# Mutating a minibinder against a bacterial SET domain protein

The target is a bacterial SET domain-containing protein, or possibly one domain of it. The site spans helices, strands and loops, mixing aromatic side chains with polar and charged ones. All structures and outcomes here are computed, not measured: each mutation's effect is inferred from how a model rates the predicted interface.

Target sequence: MKTDKVVIKQSDIHGKGVFATRDFKAGEIILQWDKSVILSDVEFERLSDNEKQYVNFMEGVHVYMQEPEKYVNHSSNPNTIAKQFCDIATRDIKEGEEITSNYDEV

Starting binder, 91 residues: QKEDKEKEGERSPHFRRRFARRLLQEIIYRLRKKLSEEETEEAIEILRSIMRNATGKPTKAQKELLRKFLSKMDPHFRRLFLELLRLLRSR

Backbone model:
């Protein structure tokens, strides 16, 4: 999937990744999560383990992540933070750079 | 080849990290709902310390502090927390 901001490509980190198609400034919203699929606790519990890996929990709800945000990979030195159902740049990001977040943070 | 990628995903370090992320997100949220701000930050710092530990095991002192916080939480939370610790140990 490709948008004006990002493209999905093969990643050197893992599998598919999300990559900047232009420069971004710190503080810019890179991705606003598609919230069309919100799961109850029961619906989440019934998912396969493979599907559970693409669910985020934020502000009390299970969000079943959609493309492109479902492919944002982990880095211990990330360039975004996930908050308010968005991936937000924590520093300037150059075109072609992979979009990452720290899965262990918070 | 999609099926093969999904099987690898379920067993890989990347799968475990994503799954741990989801558990961590829910655990942190529920701590903030039940504990004071000070208690929550203390619990989060213990979690950060455990995550930095190469074995993924809490120390004896950390276990005692966590037991105090866990006594204030419901059984659902305790199951989430135990599962997170298991995932952290398997890294």
């Amino acid at each position: 999937m490709k948008t004006d901001k990002v493209v999905i490509k093969q990643s050197d980190i893992h599998g598919k990744g999300v990559f900047a198609t232009r420069d971004f400034k710190a503080g810019e919203i890179i991705l606003q999560w598609d919230k069309s699929v919100i799961l109850s606790d029961v619906e989440f519990e019934r998912l396969s383990d493979n599907e559970k890996q693409y669910v985020n929990f934020m502000e009390g709800v299970h969000v079943y992540m959609q493309e492109p945000e479902k492919y944002v990979n982990h880095s211990s030195n990330p360039n975004t933070i996930a908050k308010q159902f968005c991936d937000i740049a924590t520093r300037d990001i150059k075109e072609g750079e992979e979009i990452t977040s720290n899965y262990d943070e918070v | 080849q999609k099926e093969d990628k999904e099987k690898e995903g379920e067993r890989s370090p990347h799968f475990r990290r994503r799954f741990a992320r989801r558990l961590l997100q829910e655990i942190i949220y529920r701590l903030r709902k039940k504990l004071s701000e000070e208690e929550t930050e203390e619990a989060i710092e213990i979690l950060r310390s455990i995550m930095r530990n190469a074995t993924g095991k809490p120390t004896k002192a950390q276990k005692e502090l966590l037991r105090k916080f866990l006594s204030k939480m419901d059984p659902h939370f305790r199951r989430l927390f135990l599962e997170l610790l298991r995932l952290l140990r398997s890294r």

The starting binder meets the target mainly through its second helix, which runs from the target's H14 and D49, past Y103, to F57 and G60.

## Trial 1: E26P and R32K

With E26P and R32K together, predicted affinity falls. Proline keeps the glutamate's contact with target F57 and adds target H62, while position 32 has no steady partner either way. The binder shifts, and its R17 and R21 lose hydrogen bonds. Proline may strain the second helix, but the mutations are not tested separately.

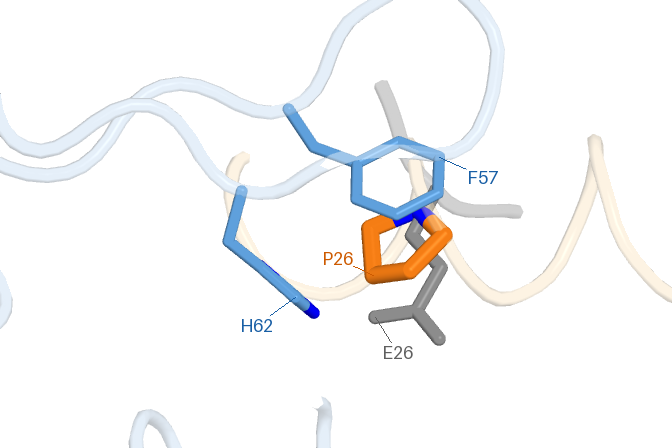
E26P beside target F57 and H62, with the old side chain gray, the new one orange and target residues blue. Here and below, any dashes link polar atoms that lie close in one sampled model; the text goes by what most predictions agree on, which may be fewer bonds.

## Trial 2: H14V

H14V makes the modelled interaction stronger. The binder's histidine, in the second helix, hydrogen bonds to the target's own H14. Valine gives up that bond but stays against the ring, and binder R18 gains contact with target Y54. A compact nonpolar group seems to suffice here, and H14V is carried forward.

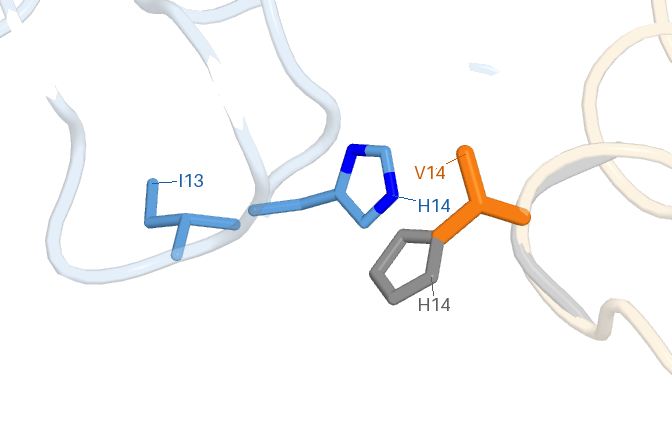
H14V with target I13 and H14.

## Trial 3: E26D

Predicted affinity is much lower with E26D. Glutamate rests against target F57, whereas aspartate, one carbon shorter, hardly reaches it. Binder Q25 also loses a hydrogen bond to target N56. The charge is the same, so length probably matters.

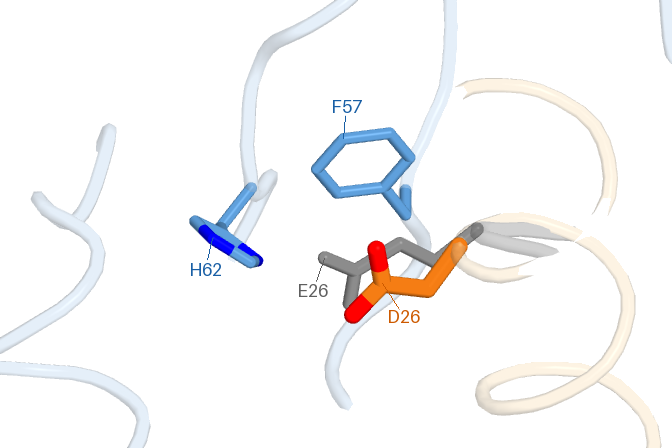
E26D with target F57 and H62.

## Trial 4: R21Y

R21Y is predicted to bind far worse. Like the arginine, tyrosine lies against target Y103, and it adds target V106. But the binder moves, and its R18 trades target Y54 for other partners. A rigid ring may fit this central position less easily than a flexible chain.

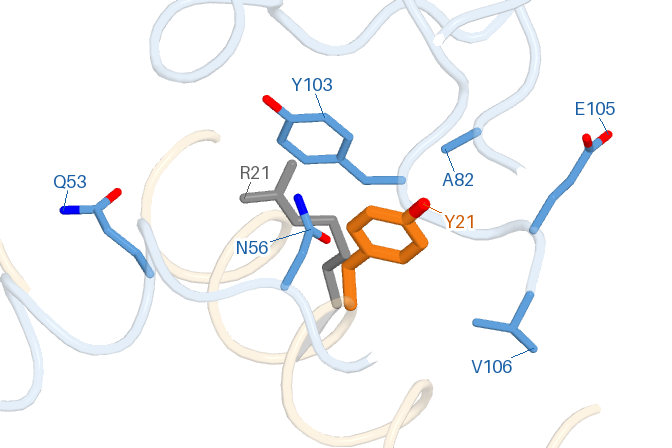
R21Y among target N56, Y103, E105 and V106.

## Trial 5: R21H

Predicted binding is sharply reduced by R21H. Histidine keeps the contact with target Y103 and adds hydrogen bonds to the backbone of target Y103 and E105. Yet the binder shifts, parting its R18 from target Y54 and breaking its R17 bond to target H74. New bonds apparently cannot compensate for disturbed neighbours.

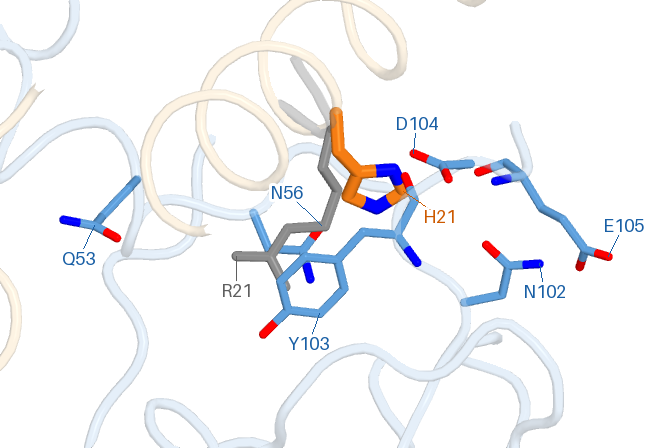
R21H among target N56, Y103, D104 and E105.

## Trial 6: R48I

With R48I, in the third helix, predicted affinity drops steeply. Neither side chain holds a steady target contact, so local contacts do not explain it. The binder settles differently, and its R17 and R18 lose hydrogen bonds. Removing a positive charge may matter indirectly.

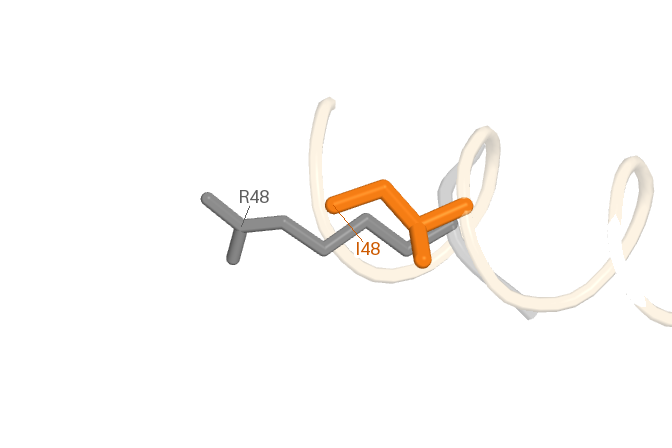
R48I, with the old binder overlaid on the new pose and no target residue near enough to draw.

## Trial 7: F19T

Predicted affinity rises with F19T. The phenylalanine, in the second helix, touches target D49 and K52; threonine has no lasting partner. Binder M51 meanwhile gains contact with target D104. A bulky ring may be a poor match for those charged residues. F19T joins H14V in the best design so far.

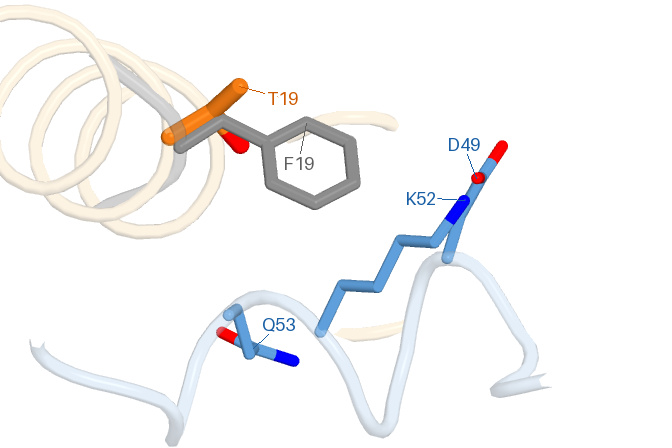
F19T near target D49, K52 and Q53.

## Trial 8: R48W

R48W leaves the modelled interaction much weaker. In the best design so far, binder R48 forms a salt bridge with target E105. Tryptophan cannot, and leans on target D104 instead as the binder shifts. This acidic loop probably prefers a positive neighbour.

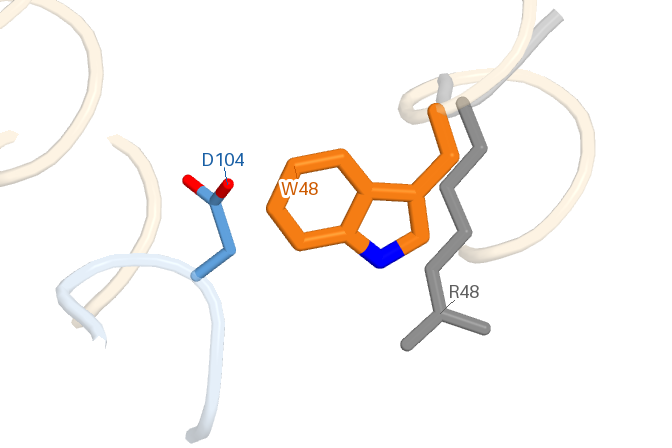
R48W beside target D104, with the old binder overlaid on the new pose.

## Trial 9: F15Y and R22L

Combining F15Y and R22L greatly reduces predicted binding. Tyrosine keeps the phenylalanine's contact with target Q53 but loses D49. Leucine retains the arginine's contacts with target F44 and V55 and adds N56 and F57. The binder shifts, and its R18 leaves target Y54. Either mutation could be responsible.

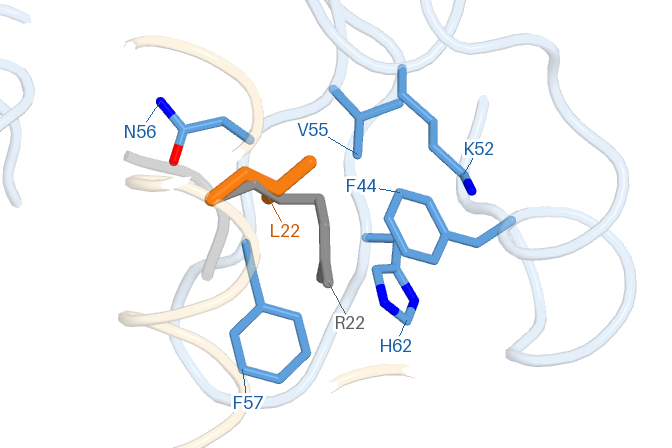
R22L among target F44, V55, N56 and F57.

## Trial 10: F15V

F15V is predicted to bind worse. Phenylalanine spans target D49 and Q53, while the smaller valine reaches only Q53. Binder R18 again loses target Y54, suggesting that the ring helps seat this end of the second helix.

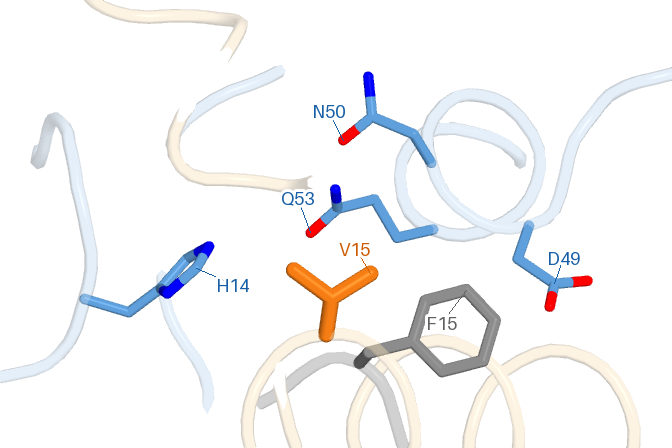
F15V near target D49, N50 and Q53.

## Trial 11: E26Q and R48K

Predicted affinity is higher with E26Q and R48K. Glutamine keeps the contact with target F57, and lysine preserves the salt bridge to target E105. Glutamine offers glutamate's reach without its charge, which may suit an aromatic neighbour, but the unchanged contacts cannot show which mutation helps. Both are carried forward.

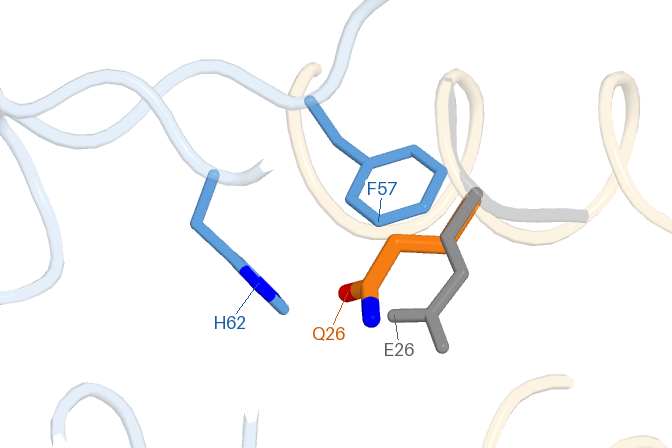
E26Q with target F57 and H62.

## Trial 12: R21H

Tried on the updated design, R21H makes predicted affinity fall a long way. Arginine here touches target Y103 and hydrogen bonds to target N56; histidine keeps only Y103. Binder K48 also loses its salt bridge. As with the earlier rings, arginine's reach and charge seem hard to replace.

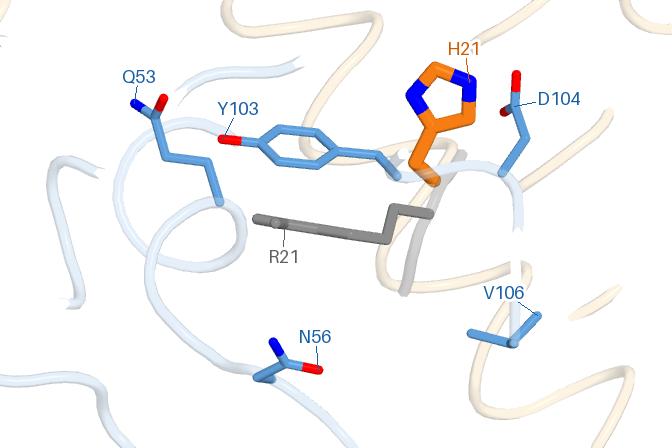
R21H among target Q53, N56, Y103 and D104.

## Trial 13: Q1S and E8S

Q1S and E8S leave predicted binding essentially unchanged. These positions, at the chain's start and in the first helix, have no steady target contact before or after. Neither mutation is kept.

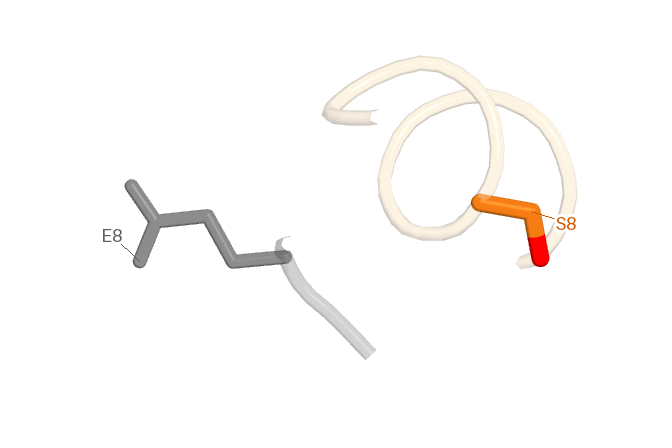
E8S, with the old binder overlaid on the new pose and no target residue within drawing range.

## Trial 14: F15W and T19M

The modelled interaction gets weaker with F15W and T19M. Tryptophan keeps the phenylalanine's contacts with target D49 and Q53 and adds a hydrogen bond to D49's backbone. Methionine reaches target K52 and Q53, which threonine leaves alone, while binder R22 loses target V55. The combined bulk may crowd the target's helix.

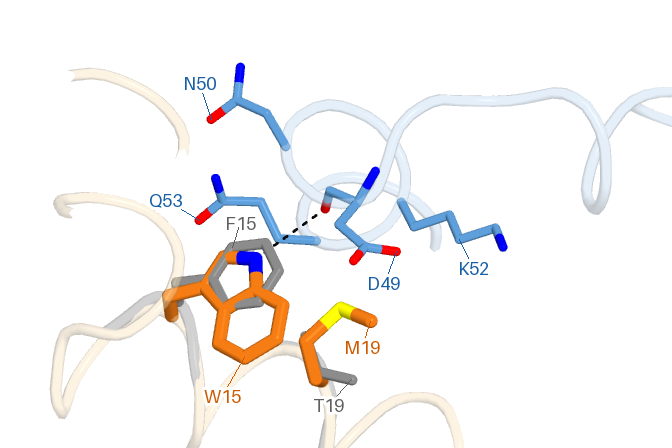
F15W and T19M beside target D49, N50, K52 and Q53.

## Trial 15: R18S

Predicted affinity is far lower with R18S. Arginine hydrogen bonds to target Q53 and Y54 and nestles against both, as well as Y103. With serine, the model cannot place the binder reliably, so there are no new contacts to interpret. The long side chain is probably an anchor.

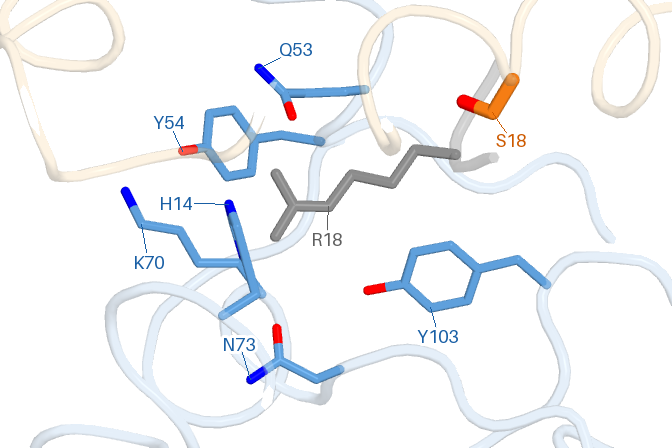
R18S with target Q53, Y54, N73 and Y103.

## Trial 16: K48R and T55D

With K48R and T55D, predicted binding stays about level. Arginine touches target V106 in place of lysine's salt bridge to E105, and binder loop position 55 remains without a steady partner. Either positive residue seems acceptable at 48, and neither mutation is kept.

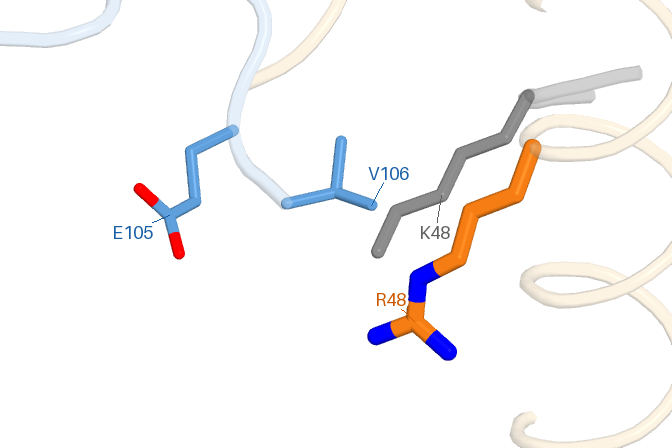
K48R near target E105 and V106.

## Trial 17: R17M

R17M is predicted to bind much worse. Arginine lies against target H74 and Y103, hydrogen bonds to H74 and forms a salt bridge with target D104. Methionine holds none of these contacts, and the binder shifts. Length alone appears insufficient without the charged, hydrogen-bonding tip.

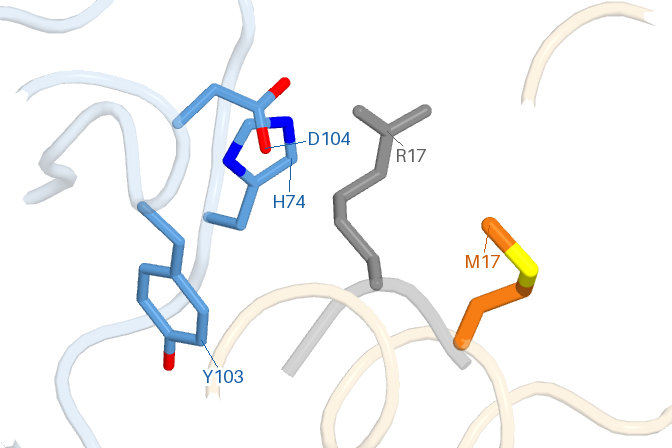
R17M with target H74, Y103 and D104.

## Trial 18: K7F

Predicted affinity holds roughly steady with K7F. Neither lysine nor phenylalanine engages the target consistently from this first-helix position, and the mutation is not kept.

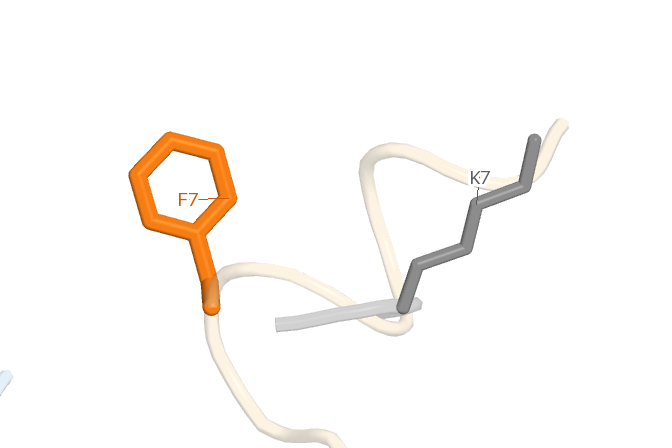
K7F, with the old binder overlaid on the new pose and no target residue close enough to show.

## The final design

The best design overall comes from trial 11 and carries H14V, F19T, E26Q and R48K. It is predicted to bind far better than the start, with a confidently modelled interface.

Final sequence: QKEDKEKEGERSPVFRRRTARRLLQQIIYRLRKKLSEEETEEAIEILKSIMRNATGKPTKAQKELLRKFLSKMDPHFRRLFLELLRLLRSR

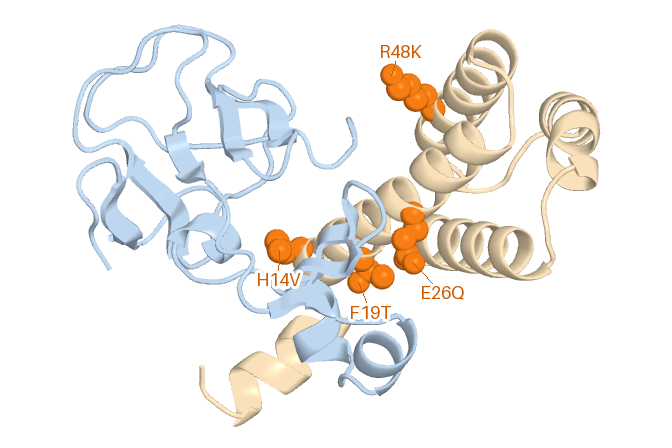
The final complex, with the target pale blue, the binder pale orange and mutated side chains as orange spheres.

## What this target wants from a binder

The predictions favor a helix presenting three arginines around target Y103. Binder R17 also engages target H74 and D104, R18 bonds to target Q53 and Y54, and R21 reaches target N56. Every replacement tried at these positions greatly lowers predicted affinity.

Nearby, they favor a compact nonpolar residue at binder position 14, phenylalanine at 15 and a small residue such as threonine at 19. Position 26 seems to need the length of glutamine or glutamate to reach target F57, and position 48 a lysine or arginine near the target's acidic loop. Binder R22, L24, Q25, I28, Y29 and M51 complete the modelled interface, though none is mutated alone.

The predictions argue against rings at 21, aspartate at 26 and hydrophobic residues at 48. Less certainly, since they come in pairs of mutations, proline at 26 and added bulk at 15 and 19 are also worth avoiding. Extra contacts are no guarantee of a predicted gain, especially when they unsettle the central arginines.